The target is the bacterial sulfur carrier protein ThiS.

Target sequence: MKIRVNGEERETAEGTTVAGLLEELAVKARGIAVDLNGEVVPRSAHRTTVLREGDAVEIVRMVGGG

Starting antibody Fv, numbered sequentially along each chain: VH: QVQLQQWGAGLLKPSETLSLTCAVYGGSFSYQYWSWIRQPPGKGLEWIGEIYYSGSTNYNPSLKSRVTMSVDTSKNQFSLKVSSVTAADTAVYFCARDFLTGLPMDVWGKGTTVTVSS VL: QSVLTQPPSASGTPGQRVSISCSGSSSNIGDENVWWYQQLPGTAPKLLIFNDNKRPSGVPDRFSGSKSGTSASLAISGLRSEDEADYYCAAWDDSLNAAVFGTGTKVTVL

This is the structural model for those sequences.
């Protein structure tokens, strides 16, 4: 399936979760925030939030965390 | 495909403010981190900091007190200011695209030589 | 003070293998991915290796990266005259919340 990650198109397997995407990208969950289609996905929901065709994912560094 | 064009004043006196701008062509400005890196003559690379397209910043702690970055989303540009310059700020300054996700600093500008007179 | 330490130079003859070390700490290489950059004279750096050992499209497979503990290594096999350049490791440092570059290694082809 095709999704966008920080504005760039990417293919990933159907059923991929937010946590699974972060593993594919080698991005550590600590110190980052995830937005899915304009909605914040809390870290506690990363493993249960399933991505769908055409989803827009935004990964950012946390403000004030550094 | 993505190309970065950078400019700014190349010769400064001590205590002046360095000001550089980088324009992004051929790709998305939004949803990206944009970085500045410098290289003193004959020396290594030093990361200055990064700015998200929406304006959030993260600076190298050794420079943080003197550095300000900004974005102009209407022009697809981001800028660097370094205040109170000294001869130690003489360097080639590069802008770069920083893909947080997997390809950090994968596209670079050509560099701008900045000389601070003694 | 440089956070990532590299030897200042390395050399080899054409066709040989050259390795460049990058020594860091638990706050960077020990816990974060390693990148490598090639800088030809008078040019901007070019991404050579990312995520410890992966090559971007267009980078020859004679360039390889590896990581063990708090150290990383770049190897150049089949050394060619066009490989004369400066090479920098880089990583995110969790305690600084910043990217850090290695001290740089000048590779000379003899």
């Amino acid at each position: 399936m095709k999704i966008r990650v920080n504005g760039e198109e990417r293919e990933t397997a159907e059923g991929t979760t937010v946590a699974g995407l972060l593993e594919e990208l080698a991005v550590k969950a600590r110190g980052i925030a995830v937005d899915l289609n304009g909605e914040v996905v809390p870290r506690s929901a990363h493993r249960t939030t399933v991505l769908r065709e055409g989803d827009a994912v935004e990964i950012v560094r946390m403000v004030g965390g550094g | 495909q993505v190309q970065l064009q950078q400019w700014g004043a190349g010769l400064l006196k001590p205590s002046e403010t360095l000001s550089l701008t980088c324009a992004v062509y051929g790709g998305s400005f939004s949803y990206q981190y944009w970085s500045w890196i410098r290289q003193p003559p004959g020396k290594g690379l030093e990361w200055i900091g990064e700015i998200y397209y929406s304006g959030s910043t993260n600076y190298n702690p050794s420079l943080k007190s003197r550095v300000t970055m900004s974005v102009d989303t209407s022009k697809n540009q981001f800028s660097l200011k370094v205040s109170s310059v000294t001869a130690a700020d003489t360097a080639v300054y590069f802008c770069a695209r920083d893909f947080l996700t997997g390809l950090p600093m994968d596209v670079w500008g050509k560099g701008t030589t900045v000389t601070v007179s003694s | 003070q440089s956070v990532l330490t590299q030897p200042p130079s390395a050399s080899g003859t054409p066709g040989q293998r050259v390795s460049i070390s990058c020594s860091g700490s638990s706050s960077n290489i020990g816990d974060e991915n390693v990148w490598w950059y090639q800088q030809l004279p008078g040019t901007a750096p070019k991404l050579l290796i990312f995520n410890d050992n992966k090559r971007p499209s267009g980078v020859p497979d004679r360039f390889s990266g590896s990581k063990s503990g708090t150290s990383a290594s770049l190897a150049i096999s089949g050394l060619r005259s066009e490989d004369e350049a400066d090479y920098y490791c880089a990583a995110w440092d969790d305690s600084l919340n910043a990217a850090v570059f290695g001290t740089g290694t000048k590779v000379t082809v003899l």

All structures and binding outcomes described here are computed predictions, not measurements.

## Round 1: heavy Y52E, light N97D

The variant with heavy Y52E and light N97D is predicted to engage the target far less strongly than the starting design, which remains the template. Heavy Tyr52 hydrogen-bonds to target Glu58 and rests against Val60, while light Asn97 has no stable contact. The variant cannot be placed reliably, but a carboxylate beside target Glu58 would probably be repelled.

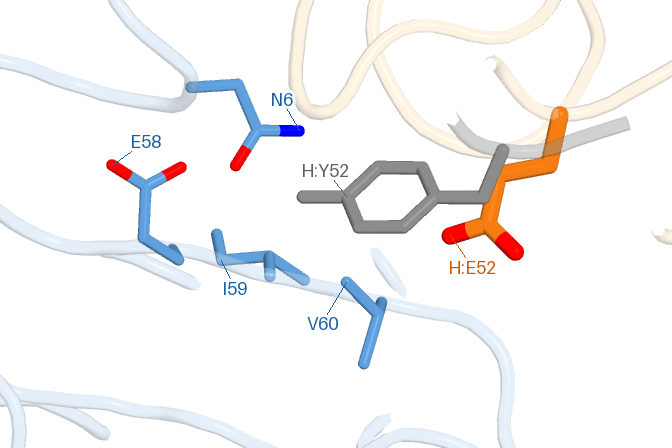
Heavy Y52E near target Glu58 and Val60, with the old side chain gray, the new one orange and target residues blue. Throughout, dashed lines are the polar contacts of just the one model drawn; some don't hold up in repeat predictions, and the text doesn't count them.

## Round 2: light N33W, light W92Y

When light N33W and W92Y are applied, binding should weaken. In the template, light Asn33 hydrogen-bonds to the backbone of target Ala26, and light Trp92 lies against target Arg61. The variant's pose is uncertain, leaving the cause unresolved.

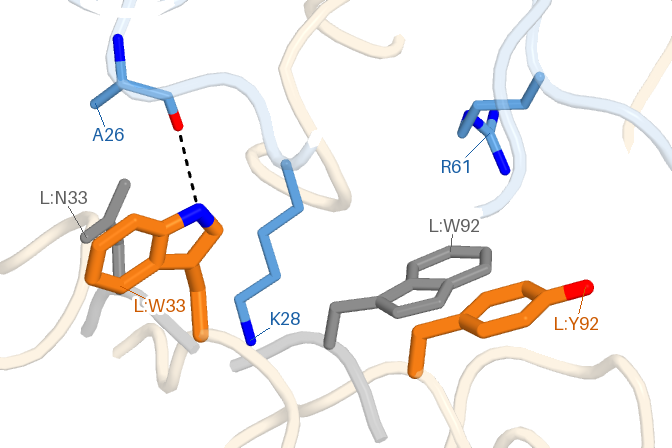
Light N33W and W92Y with target Ala26, Lys28 and Arg61.

## Round 3: heavy G102K, light E32Q

The predicted effect of heavy G102K with light E32Q is a large improvement, and this variant becomes the template. Heavy Gly102 only grazes target Leu25, whereas lysine forms a salt bridge with target Glu8, taking over from heavy Arg97. Light Gln32 meets target Lys28 more fully than glutamate does. Heavy Asp98 also gains a salt bridge with target Arg61, although hydrogen bonds to target Asn6 disappear. Better charge pairing may explain the gain, but neither mutation can be credited alone.

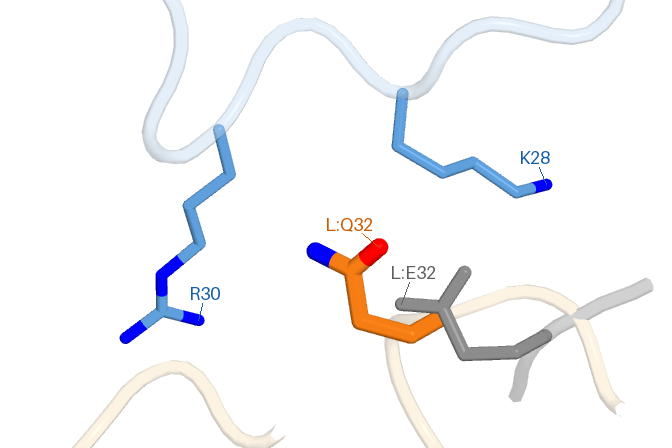
Light E32Q with target Lys28 and Arg30.

## Round 4: heavy Y31T, heavy Y33Q

With heavy Y31T and Y33Q, computed affinity falls far below the template's. Heavy Tyr31 covers target Asn6, Gly7 and Glu58, and heavy Tyr33 lies against target Arg61 while hydrogen-bonding to its backbone. Smaller polar residues may fail to replace this packing, though no dependable pose emerges.

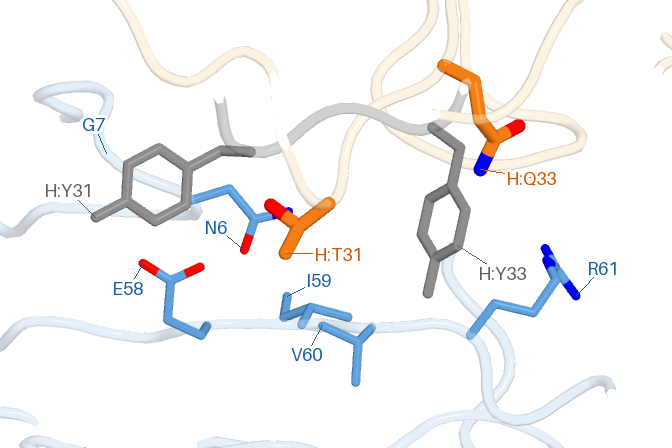
Heavy Y31T and Y33Q with target Asn6, Glu58 and Arg61.

## Round 5: heavy Y31Q, heavy S56I

In the heavy Y31Q and S56I variant, the modelled hold on the target is much weaker. Heavy Gln31 adds hydrogen bonds to target Asn6 and Gly7, while heavy residue 56 still only brushes target Val63. Heavy Leu100 and Thr101 lose contact with target Val60 and Ile59, respectively, suggesting that the polar gains do not repay lost hydrophobic packing.

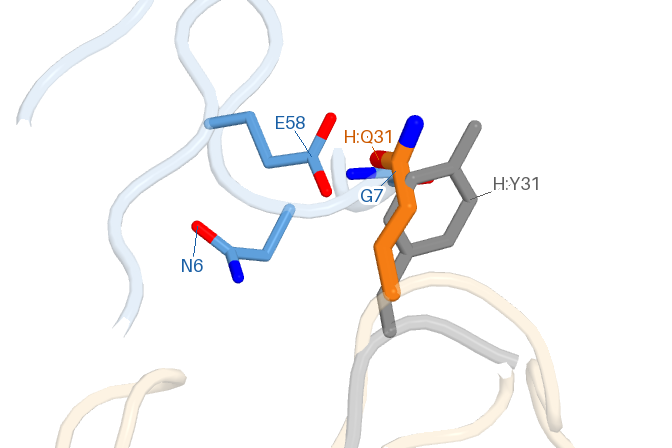
Heavy Y31Q with target Asn6, Gly7 and Glu58.

## Round 6: heavy L100M, light N33D

The variant carrying heavy L100M and light N33D is expected to bind far less strongly than the template. Methionine keeps leucine's contacts with target Val60 and Arg61 but loses Ile59. Light Asp33 trades the hydrogen bond to target Ala26 for a salt bridge with Lys28. Either loss could be responsible.

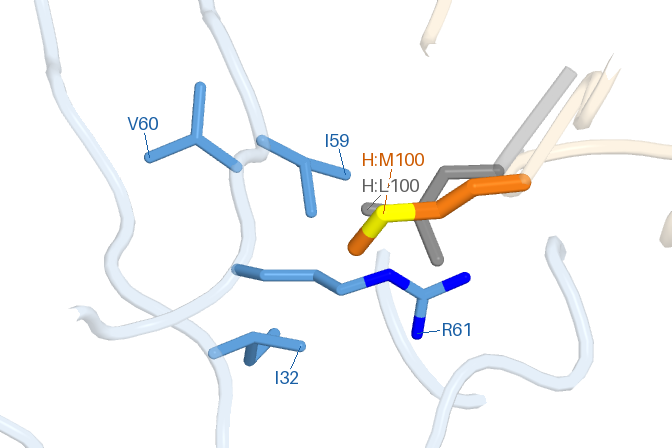
Heavy L100M with target Ile59, Val60 and Arg61.

## Round 7: heavy Y31N, heavy Y33S

Once heavy Y31N and Y33S are introduced, binding should weaken sharply. The rings that lie against target Asn6, Glu58 and Arg61 again give way to small polar groups. Lost packing is a plausible cause, but the complex is too uncertain to show it.

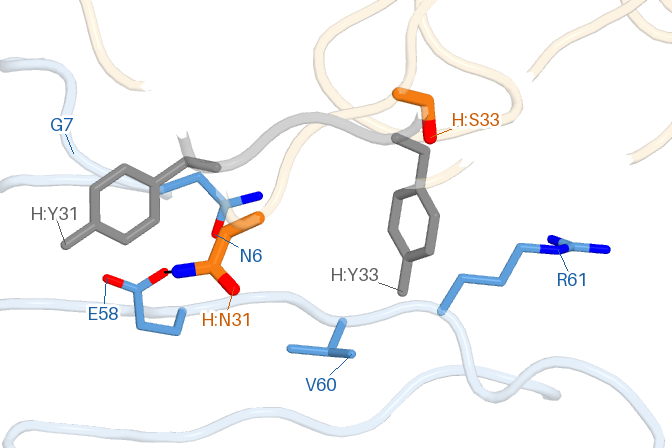
Heavy Y31N and Y33S with target Asn6, Glu58 and Arg61.

## Round 8: heavy T101V, light D94F

The computed effect of heavy T101V with light D94F is an improvement, and both enter the template. Valine replaces threonine's hydroxyl with a methyl group, keeping contact with target Leu25 and Ile59 and adding Asn6. Light Phe94 gives up a salt bridge with target Arg30 but still lies against it. Valine probably suits its aliphatic neighbours, and an aromatic ring can pair well with arginine, so either may contribute.

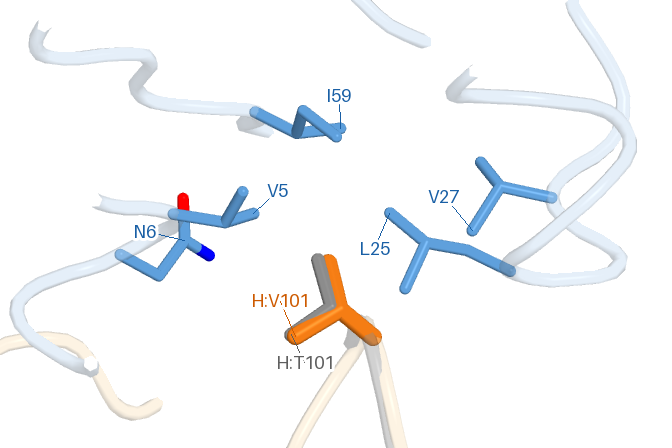
Heavy T101V with target Asn6, Leu25 and Ile59.

## Round 9: light Q32Y, light N33D

With light Q32Y and N33D, predicted affinity is greatly diminished. Tyrosine preserves glutamine's contacts with target Lys28 and the Arg30 backbone, while aspartate again exchanges the target Ala26 hydrogen bond for a Lys28 salt bridge. Unlike asparagine, a charged aspartate side chain cannot donate to a backbone carbonyl, which may be part of the cost.

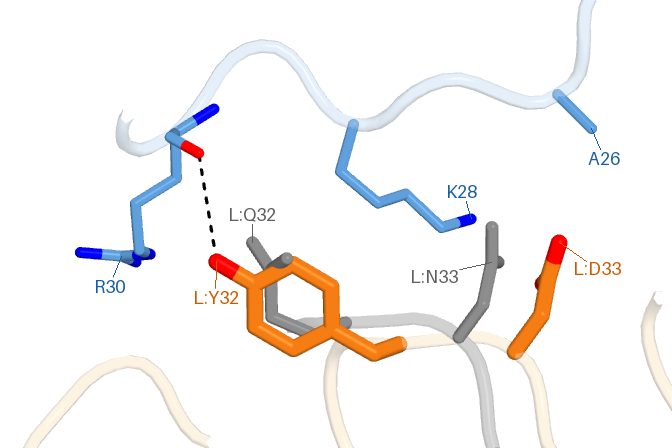
Light Q32Y and N33D with target Ala26, Lys28 and Arg30.

## Round 10: heavy Y52K, light N33D

In the variant with heavy Y52K and light N33D, the predicted hold is far weaker. Heavy Lys52 forms a salt bridge with target Glu58 but loses the ring's packing against Glu58 and Val60. Light Asp33 pairs with target Lys28 and releases Ala26. Complementary charges apparently cannot replace the original contacts.

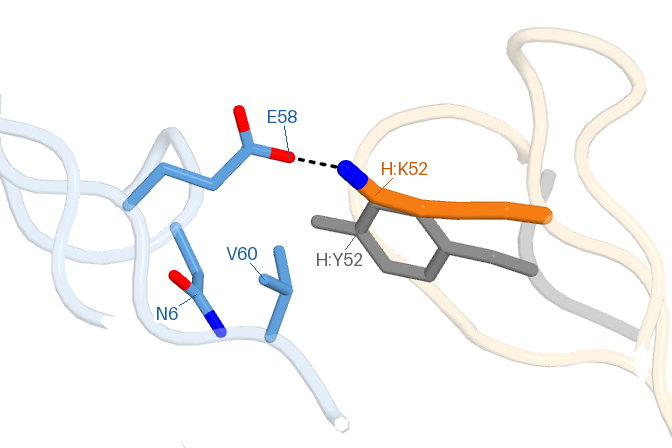
Heavy Y52K with target Asn6, Glu58 and Val60.

## Round 11: heavy Y31S, heavy D98L

The heavy Y31S and D98L variant is predicted to engage the target less strongly than the template. Serine hydrogen-bonds to target Asn6 and Glu58 but covers less surface than tyrosine. Leucine forfeits the salt bridge to target Arg61 and finds no lasting partner. Both losses may matter.

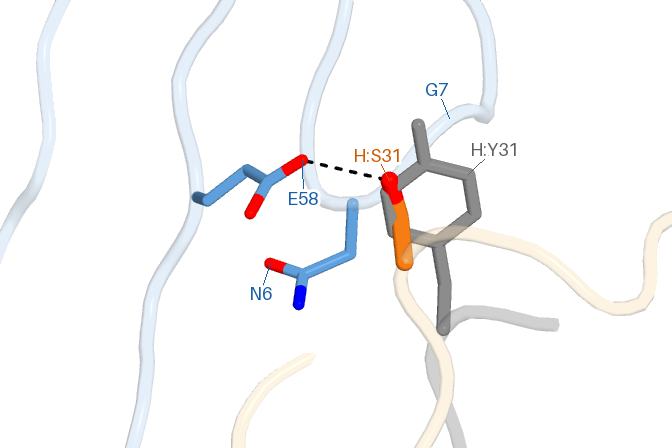
Heavy Y31S with target Asn6, Gly7 and Glu58.

## Round 12: heavy Y33N, light D31Y

When heavy Y33N and light D31Y are applied, binding should stay about the same, and the template is kept. Heavy Asn33 largely loses tyrosine's contact with target Arg61. Light Tyr31 keeps aspartate's packing against target Arg30, hydrogen-bonds to its backbone and also reaches Lys28, possibly offsetting that loss.

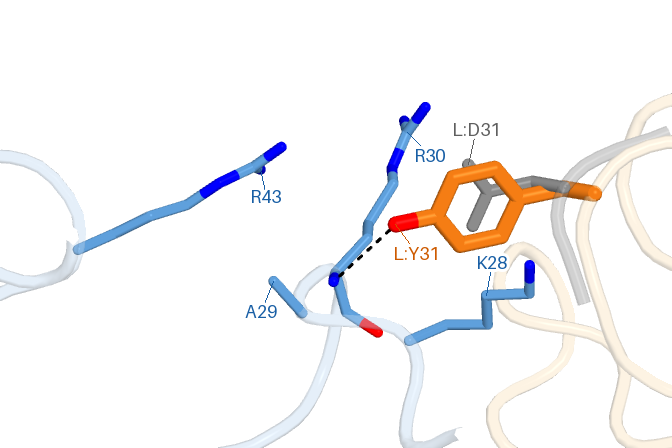
Light D31Y with target Lys28 and Arg30.

## Round 13: heavy Q32L, heavy F99S

The modelled effect of heavy Q32L with F99S is an improvement, and both are carried forward. Heavy residue 32 has no stable target contact before or after, and serine gives up phenylalanine's contact with target Glu8. These contacts do not explain the gain. It may be indirect, since heavy Leu100 leaves target Ile59 and gains Val27 and Ile32.

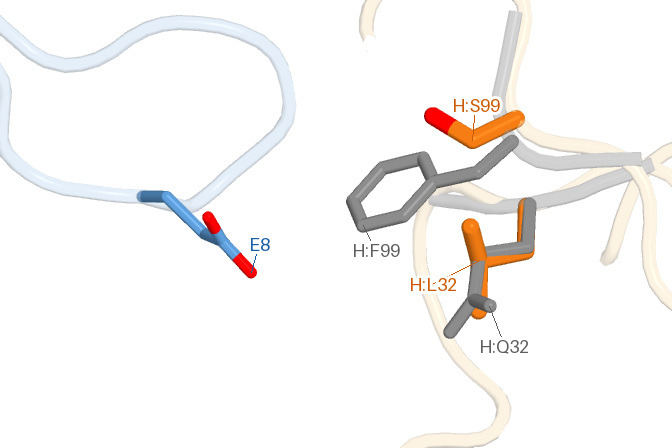
Heavy F99S and Q32L with target Glu8.

## Round 14: heavy S56F, light N33D

With heavy S56F and light N33D, computed affinity is diminished against the new template. Phenylalanine loses serine's marginal contact with target Val63. Light Asp33 once more bridges to target Lys28 without bonding to Ala26, an exchange that appears unfavorable across different accompanying mutations.

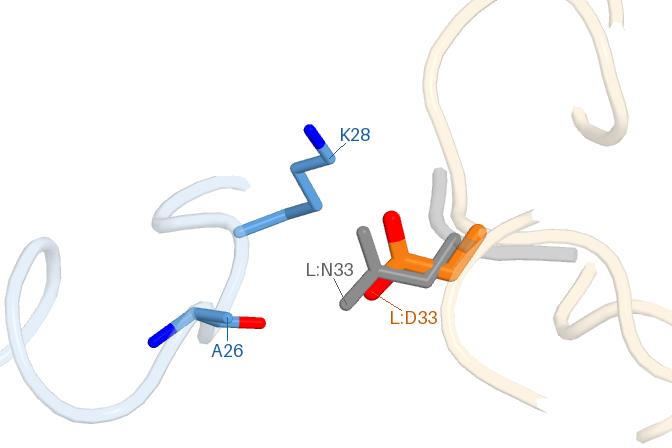
Light N33D with target Ala26 and Lys28.

## Round 15: heavy Y33I, light N51Q

In the variant with heavy Y33I and light N51Q, the expected hold is weaker. Light Gln51 turns a glancing contact into a hydrogen bond with the target Leu25 backbone and packing against Ala26. However, heavy Ile33 scarcely reaches target Arg61, and heavy Tyr52 leaves target Glu58 for the Arg61 backbone. These changes seem to outweigh the added contacts.

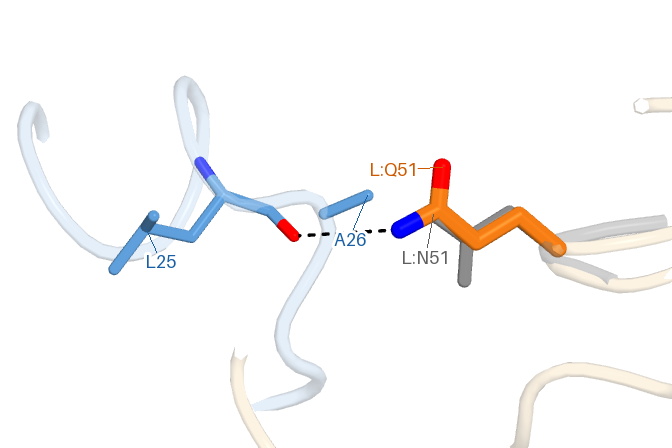
Light N51Q with target Leu25 and Ala26.

## Round 16: heavy Y31L, heavy D98Y

The heavy Y31L and D98Y variant is predicted to bind about as strongly as the template and is not adopted. Leucine retains tyrosine's packing against target Asn6 and Glu58, while heavy Tyr98 replaces the salt bridge to target Arg61 with a hydrogen bond and packing. Each may preserve enough of its predecessor's role.

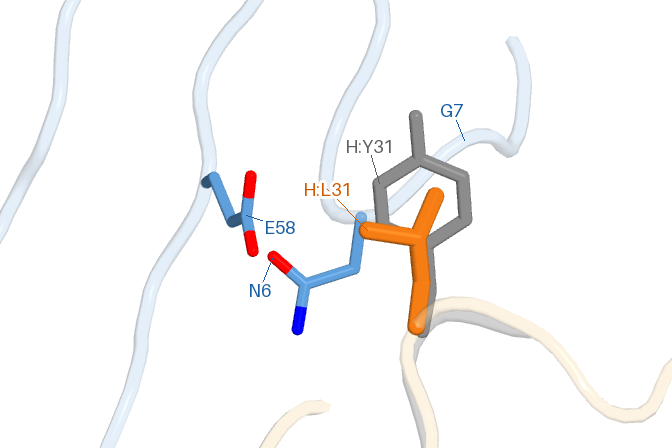
Heavy Y31L with target Asn6, Gly7 and Glu58.

## Round 17: heavy S99R, light F94N

When heavy S99R and light F94N are applied, binding should weaken. Arginine, replacing a serine with no stable contact, only skims target Glu8, and light Asn94 still meets target Arg30 but without a ring. Heavy Leu100 loses target Val27 and Ile32, which may contribute to the decline.

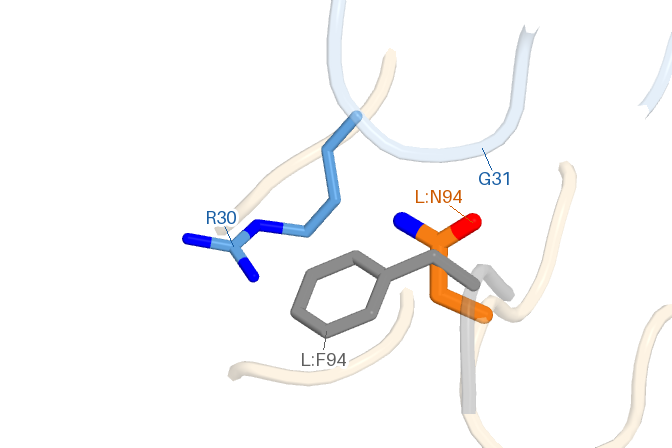
Light F94N with target Arg30 and Gly31.

## The best design and the target's preferences

The best design is that of round 13, carrying heavy Q32L, F99S, T101V and G102K with light E32Q and D94F. It is predicted to bind far better than the starting design.

Final sequence: VH: QVQLQQWGAGLLKPSETLSLTCAVYGGSFSYLYWSWIRQPPGKGLEWIGEIYYSGSTNYNPSLKSRVTMSVDTSKNQFSLKVSSVTAADTAVYFCARDSLVKLPMDVWGKGTTVTVSS VL: QSVLTQPPSASGTPGQRVSISCSGSSSNIGDQNVWWYQQLPGTAPKLLIFNDNKRPSGVPDRFSGSKSGTSASLAISGLRSEDEADYYCAAWDFSLNAAVFGTGTKVTVL

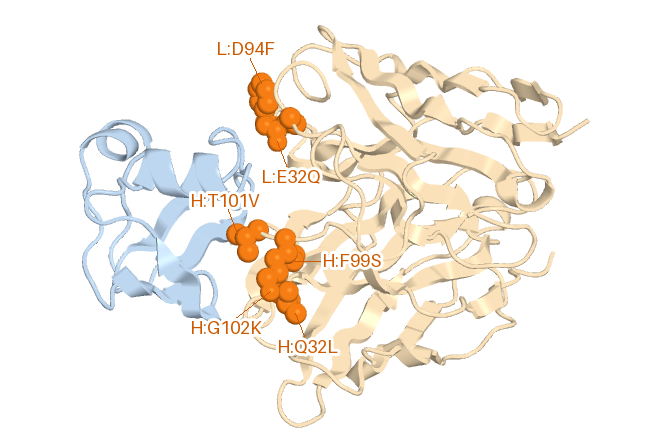
The final complex, with the target pale blue, the binder pale orange and side chains that differ from the start as orange spheres.

Because mutations come in pairs, preferences at single positions remain inferences. The predictions favor aliphatic residues at heavy 100 and 101, against target Leu25, Val27, Ile32, Ile59 and Val60. Around them, heavy Lys102 pairs with target Glu8, and heavy Glu50 and Asp98 with target Arg61, although tyrosine appears tolerable at heavy 98. A small residue at heavy 99, alongside heavy Leu32, is also favored.

Bulky side chains carry much of the remaining interface: tyrosine or perhaps leucine at heavy 31, heavy Tyr52 against target Glu58 and Val60, heavy Tyr33 and light Trp92 against target Arg61, and light Phe94 against target Arg30. Neutral amides at light 32 and 33 suit the target backbone at Arg30 and Ala26.

The predictions disfavor charges at heavy 52, smaller polar residues at heavy 31 and aspartate at light 33. Losing heavy Tyr33 is tolerated only alongside light D31Y. On this target, a new salt bridge or hydrogen bond is seldom predicted to help when it displaces close packing or an existing bond to the backbone.